The target is the ribosome-associated translation inhibitor RaiA from a Candidatus Woesearchaeota archaeon.

Target sequence: MTDEVITLGGNIELSGFREVEKINNVVINKIVGNYARKFKDSCSNFEKLHLQLKHIGSENKQVELHAKVTDNGKVFASQVVDRNLYFALDAVLKKIKAEIDK

Starting nanobody (both chains numbered sequentially): QVQLVESGGGLVQAGGSLRLSCAASRSISYFLGMGWYRQAPGKQRELVADIIRGQGINYADSVKGRFTIARDNAKNTAYLQMNSLKPEDTAVYYCNAKIYEGGPQSLWGQGTQVTVSS

All structures and binding outcomes here were computed, and none was checked by experiment.

## Mutant 1: I57T

The binder's I57, in CDR2, only grazed target K61. The predicted outcome of I57T was no real change in binding. The threonine made a backbone hydrogen bond to K61, apparently of little value, and the starting design remained the parent.

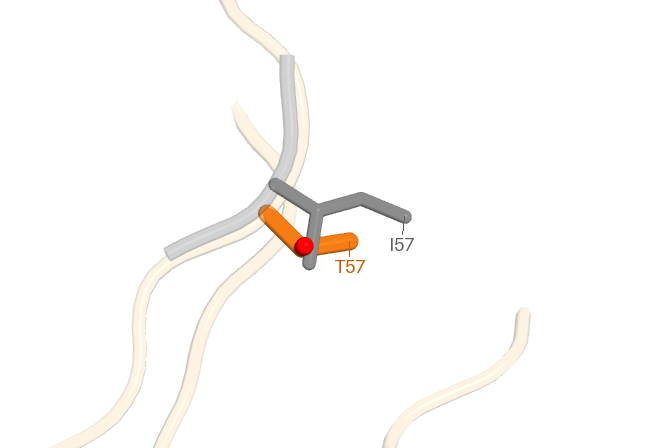
I57T, with the old side chain gray and the new one orange; target residues would be blue, but none is close enough to draw. The close-ups each come from a single predicted structure, whose polar contacts are dashed; some don't hold up in repeat predictions, and the text doesn't count them.

## Mutant 2: R53K and Y100N

In CDR2, R53 hydrogen-bonded to target N24 and lay against N24 and Y86. In CDR3, Y100 rested on the target's helical residues V27, K30 and I31. With both mutations, we saw looser predicted binding.

K53 made only a backbone hydrogen bond to Y86, N100 hardly reached the helix, and CDR1 lost contacts too. A small polar side chain probably covers V27 and I31 poorly, but either mutation could have been responsible.

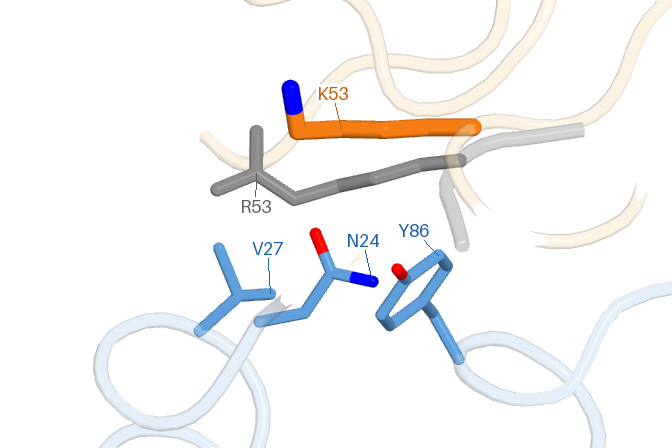
R53K beside target N24, V27 and Y86.

## Mutant 3: D50K

D50, in CDR2, formed a salt bridge with target R83. Relative to the parent, D50K lowered predicted affinity sharply. No reliable pose emerged, plausibly because an attractive charge pair had become two positive charges facing each other.

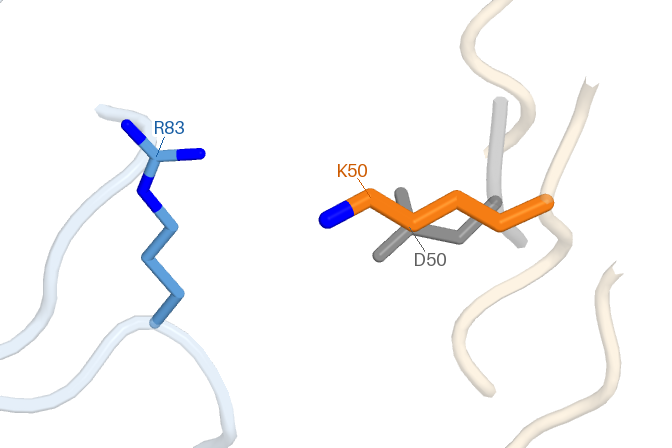
D50K beside target R83.

## Mutant 4: L32V and Q105E

L32, in CDR1, touched target V27 and Y86 and made a backbone hydrogen bond to N84. Q105, in CDR3, just brushed target F87. In the double mutant, predicted binding was stronger, and it became the parent.

V32 touched V27, Y86 and now F87, without the N84 bond, while E105 stayed peripheral. The binder's R53 shifted from N24 toward V27 and Y86, and its Y100 gained a hydrogen bond to target D90. The shorter valine may have seated the loops better, though neither mutation was tested alone.

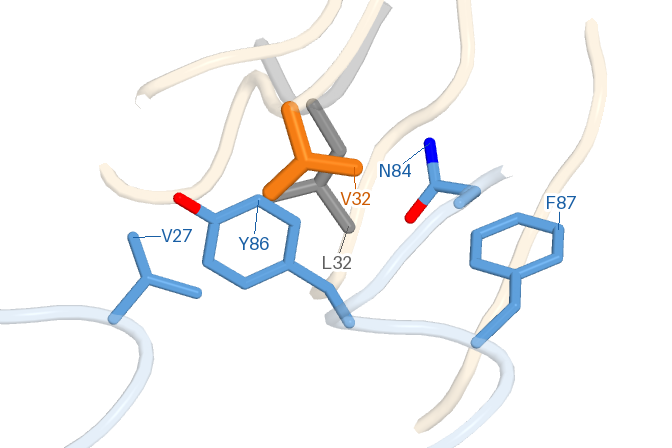
L32V among target V27, N84, Y86 and F87.

## Mutant 5: K98L

K98, in CDR3, lay against target F87. The K98L substitution reduced predicted affinity and was dropped. Leucine still touched F87, and the binder's I52 picked up target Y86, so the contacts don't explain the loss. Lysine's reach or its charge near the aromatic ring may have mattered.

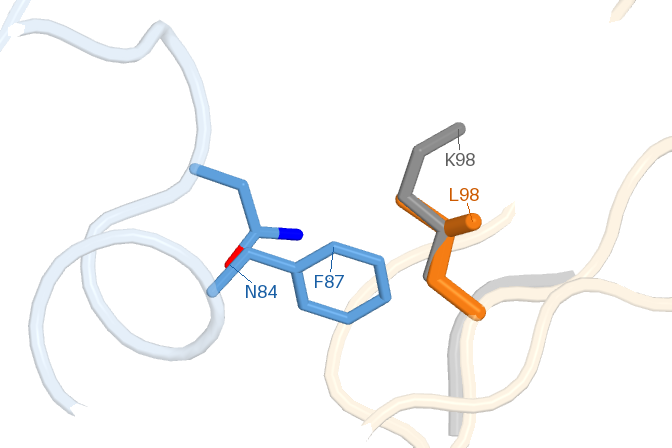
K98L beside target N84 and F87.

## Mutant 6: I57T

In this parent, the binder's I57 had no stable contact with the target. I57T yielded a binder predicted to grip about as firmly. Threonine made no stable contact either, which probably explains the tolerance, and the parent was retained.

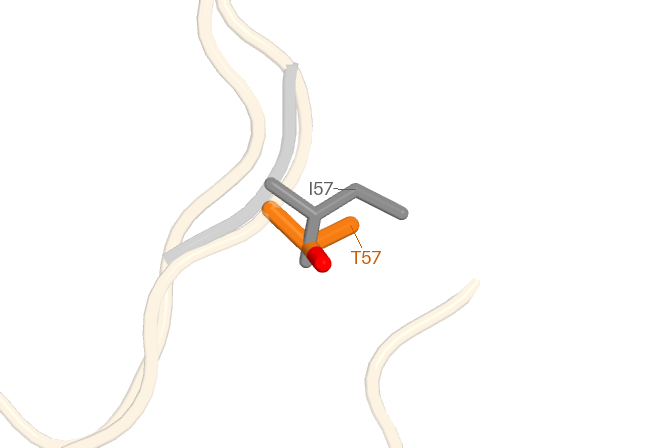
I57T, with no target residue near enough to draw.

## Mutant 7: S29N

S29, in CDR1, made no lasting contact with the target. The computed outcome of S29N was essentially unchanged binding. Asparagine also stayed off the interface, so this polar swap seemed to offer nothing and was not kept.

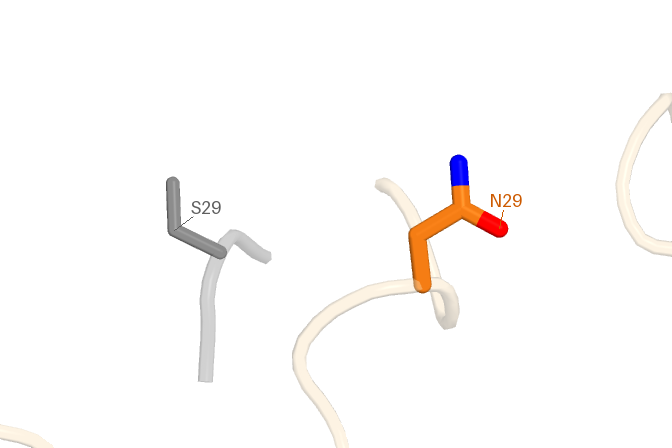
S29N, with the old binder laid onto the new pose and no target residue in drawing range.

## Mutant 8: D50E and Y100R

The binder's D50 paired with target R83, while Y100 lay on target I31 and D90 and hydrogen-bonded to D90. Introducing both mutations gave far looser predicted binding, with no trustworthy pose.

Glutamate keeps the charge but may be too long for the salt bridge. Arginine could pair with D90 in principle, but lacks an aromatic ring to cover I31. Their effects could not be separated.

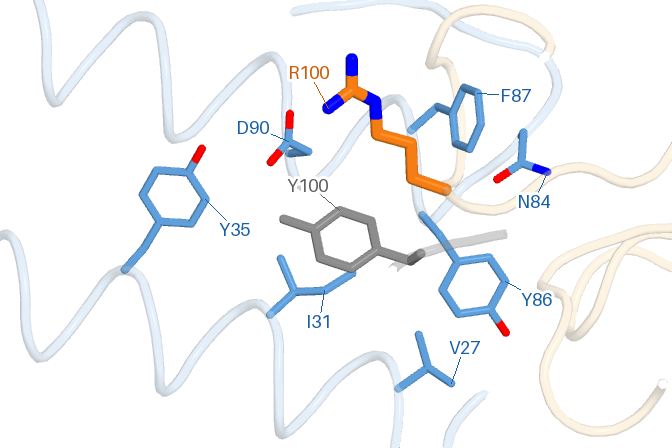
Y100R laid onto the parent's pose, near target I31, F87 and D90.

## Mutant 9: N58Y and P104H

N58, in CDR2, touched target K61, and P104, in CDR3, sat on target F87 and D90. Predicted affinity was neither raised nor lowered, so the parent stayed.

Y58 lay against R83, and H104 kept proline's contacts while also touching Y86 and hydrogen-bonding to its backbone. Among other shifts, the binder's K64 lost its salt bridge to target E59 and V32 left target V27. Gains and losses may have cancelled.

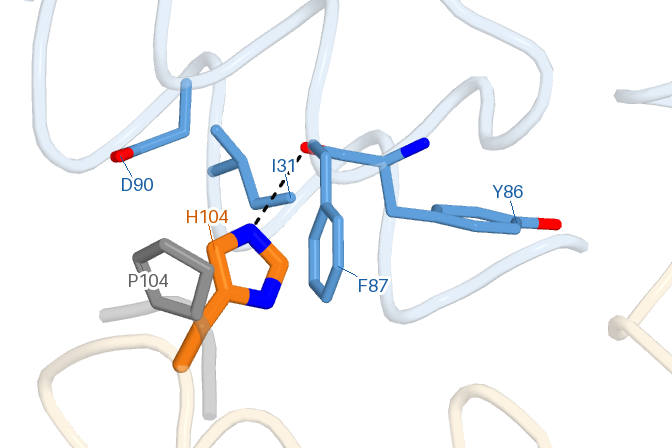
P104H near target I31, Y86, F87 and D90.

## Mutant 10: N58Y

Here the binder's N58, which touched target K61, was changed alone. In the N58Y mutant, predicted binding was stronger, making it the new parent.

Tyrosine contacted both K61 and R83, although the binder's R53 lost target V27. An aromatic ring suits these long, positively charged side chains, offering a flat surface and possibly cation–π attraction. In hindsight, P104H probably masked this benefit.

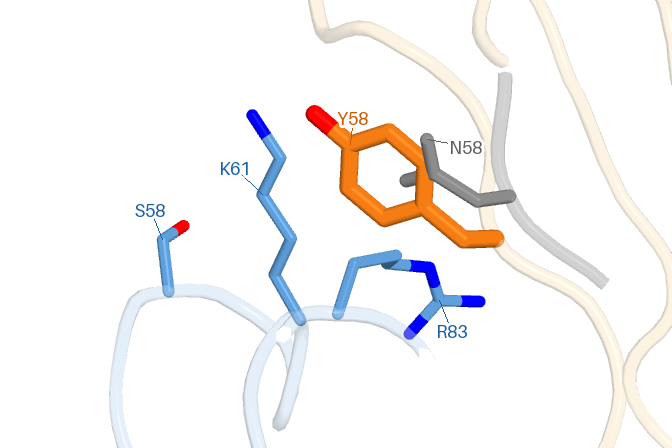
N58Y near target S58, K61 and R83.

## Mutant 11: S106W

S106, in CDR3, made only glancing contact with target F87. S106W greatly reduced predicted affinity, even though tryptophan settled against F87. The contacts don't account for that, but its bulk may have disturbed the loop.

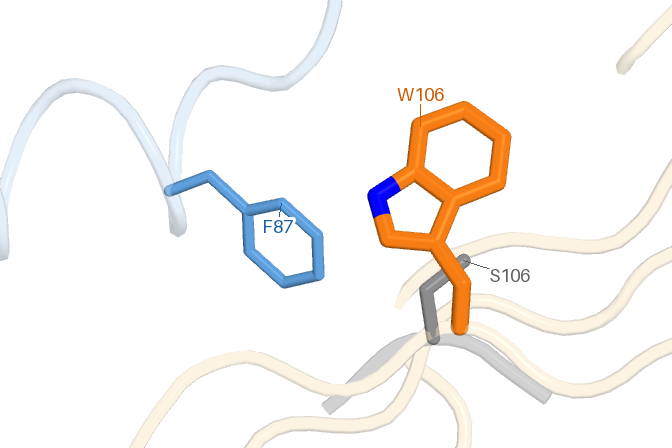
S106W beside target F87.

## Mutant 12: Y100H

The binder's Y100 covered target I31 and D90 and hydrogen-bonded to D90. Y100H yielded a binder predicted to grip much less firmly. Histidine kept all of those contacts, so they offer no explanation. Its smaller, more polar ring may have covered the hydrophobic I31 less well.

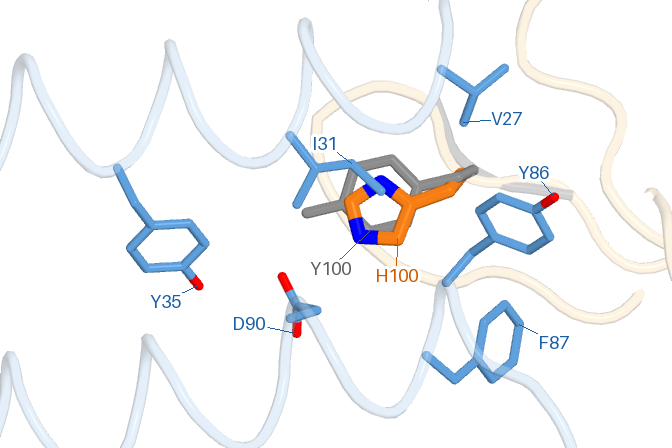
Y100H near target V27, I31, F87 and D90.

## Mutant 13: I99D and S106N

I99 and S106, both in CDR3, only skimmed target F87. The predicted outcome of the pair was a large loss of binding.

The new residues hardly touched F87 either, and the binder's Q55 stopped resting on target L85. Such small changes hardly explain the drop. One or both original residues may have supported the loop's shape.

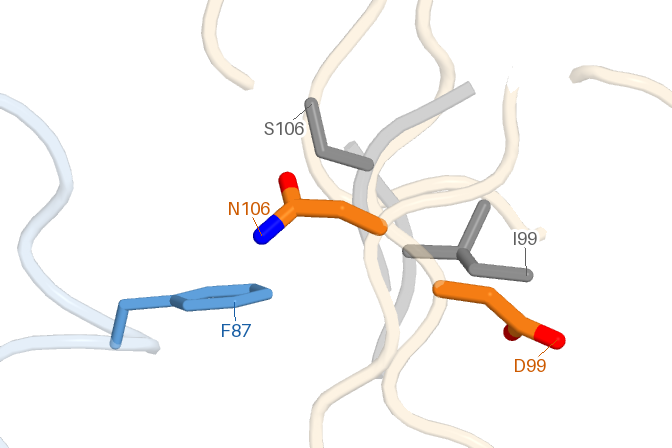
I99D and S106N beside target F87.

## Mutant 14: Y30V and Q55N

Y30, in CDR1, had no stable target contact in this parent. Q55, in CDR2, hydrogen-bonded to the backbone of target R83 and L85 and leaned on L85. With both mutations, we saw much looser predicted binding.

V30 stayed off the target. N55 bonded to K61 and R83 but lost L85, while the binder's Y58 and K98 lost target K61 and N84, respectively. Asparagine may have been too short to reach L85, though Y30V could also have contributed.

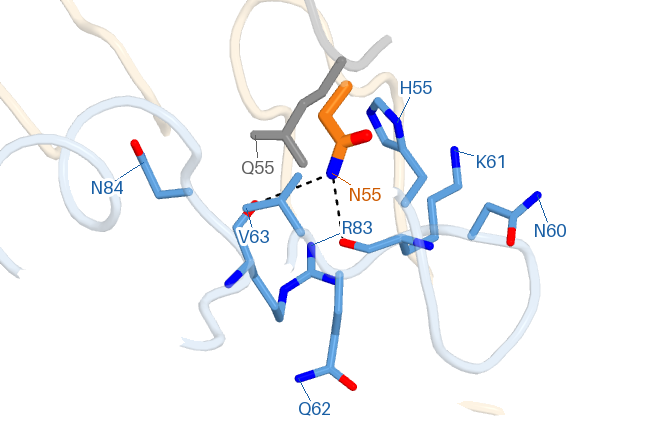
Q55N near target N60, K61, V63 and R83.

## Mutant 15: R53Q and Y100F

The binder's R53 touched target Y86 and made a backbone hydrogen bond to it, while Y100 lay on target I31 and bonded to D90. Relative to the parent, predicted affinity was lowered.

Q53 preserved the Y86 contacts. F100 touched I31, F87 and D90 but had no hydroxyl to bond with D90. That missing bond is a plausible cause, although Y100F was not isolated.

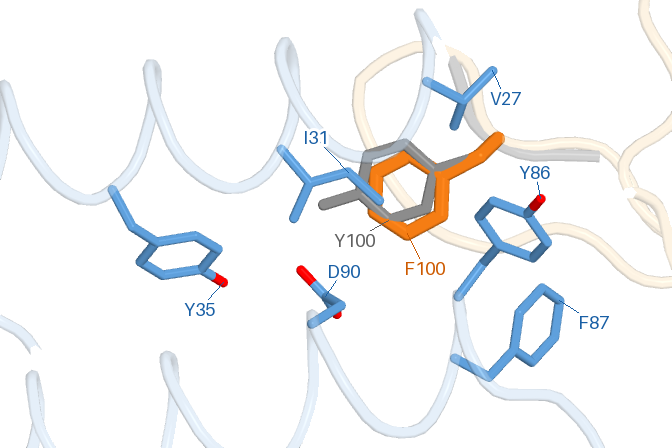
Y100F near target I31, F87 and D90.

## Mutant 16: Y100P

The binder's Y100 again supplied the contact with target I31 and the hydrogen bond to D90. In the Y100P mutant, predicted binding was far weaker, and no convincing pose was found. Proline removes both the aromatic ring and the hydroxyl, and may also have distorted CDR3.

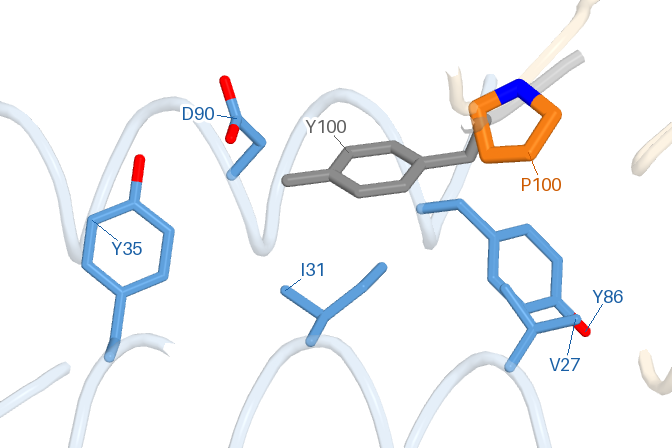
Y100P laid onto the parent's pose, near target I31, Y86 and D90.

## Mutant 17: P104F

The binder's P104 rested on target F87 and D90. P104F reduced predicted affinity severely.

Phenylalanine added contact with Y86, but the binder's Y58, K64 and K98 lost their interactions with target K61, E59 and N84, respectively. The K64 salt bridge had also vanished in the mutant carrying P104H, suggesting that a larger ring here shifts the whole binder.

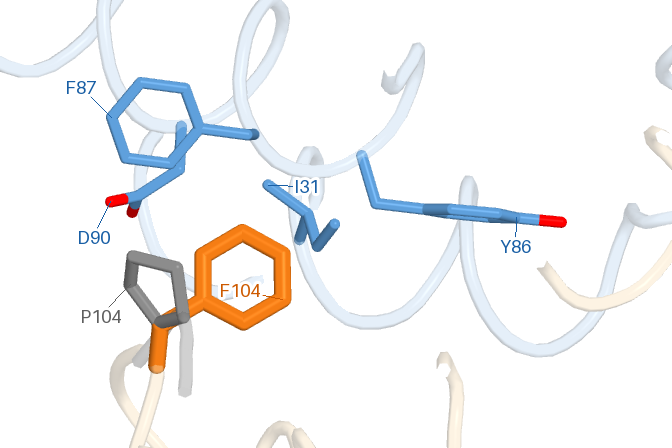
P104F near target I31, Y86, F87 and D90.

## Mutant 18: R53P

The binder's R53 lay against target Y86 and held it through a backbone hydrogen bond. R53P yielded a binder predicted to grip more firmly, and it was kept.

Proline retained that bond and touched target N24. The binder's V32 now bonded to target N84 and rested on F87, and Q55 bonded to the backbone of target N60. Lysine and glutamine had also made the Y86 bond, so arginine's side chain seems unnecessary for it, and proline may have stiffened CDR2 in a suitable shape.

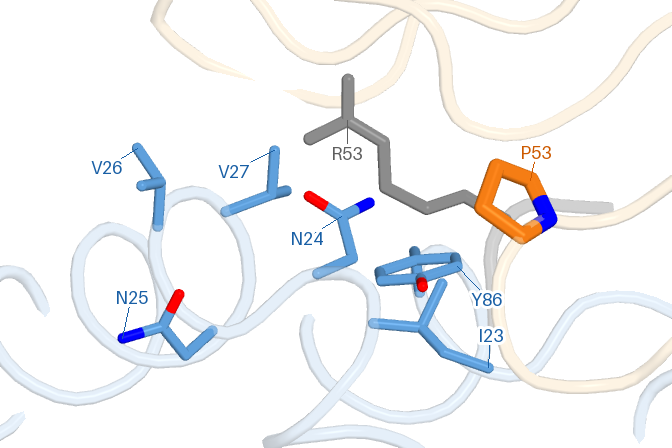
R53P near target N24, V27 and Y86.

## What the predictions favor

The best design carried L32V, R53P, N58Y and Q105E. It was predicted to bind far better than the start, with a confidently modelled interface.

Final sequence: QVQLVESGGGLVQAGGSLRLSCAASRSISYFVGMGWYRQAPGKQRELVADIIPGQGIYYADSVKGRFTIARDNAKNTAYLQMNSLKPEDTAVYYCNAKIYEGGPESLWGQGTQVTVSS

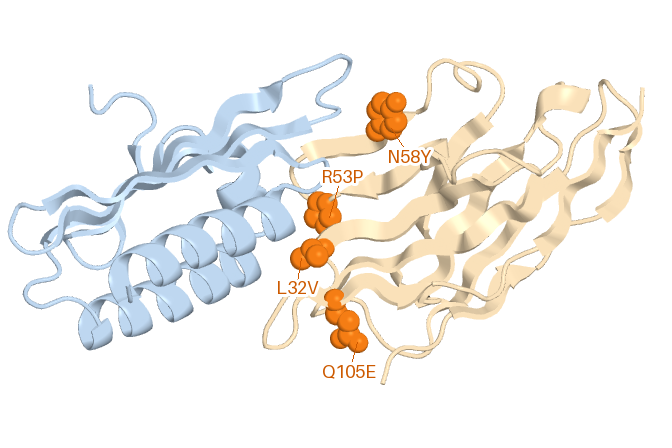
The final complex, with the target pale blue, the binder pale orange and the mutated side chains as orange spheres.

Around target R83, the predictions favor a short acid at binder position 50 and tyrosine at 58, which also reaches target K61. Glutamine at 55 bonds to the target's backbone, and the binder's L47, I52 and K64 complete this side, with K64 pairing with target E59.

On the target's helical patch of V27, I31, Y86, F87 and D90, they favor a compact hydrophobic residue at binder position 32, lysine at 98, proline at 53 and 104, and tyrosine at 100 to cover I31 and bond to D90. Every mutant that replaced Y100 lost predicted affinity.

They argue against a positive charge facing target R83 and against bulky aromatics at binder positions 104 and 106, where extra contact came with much weaker predicted binding. Binder positions 29 and 57 tolerated the swaps tried, but I99 and S106 are best left alone despite how little they touch the target.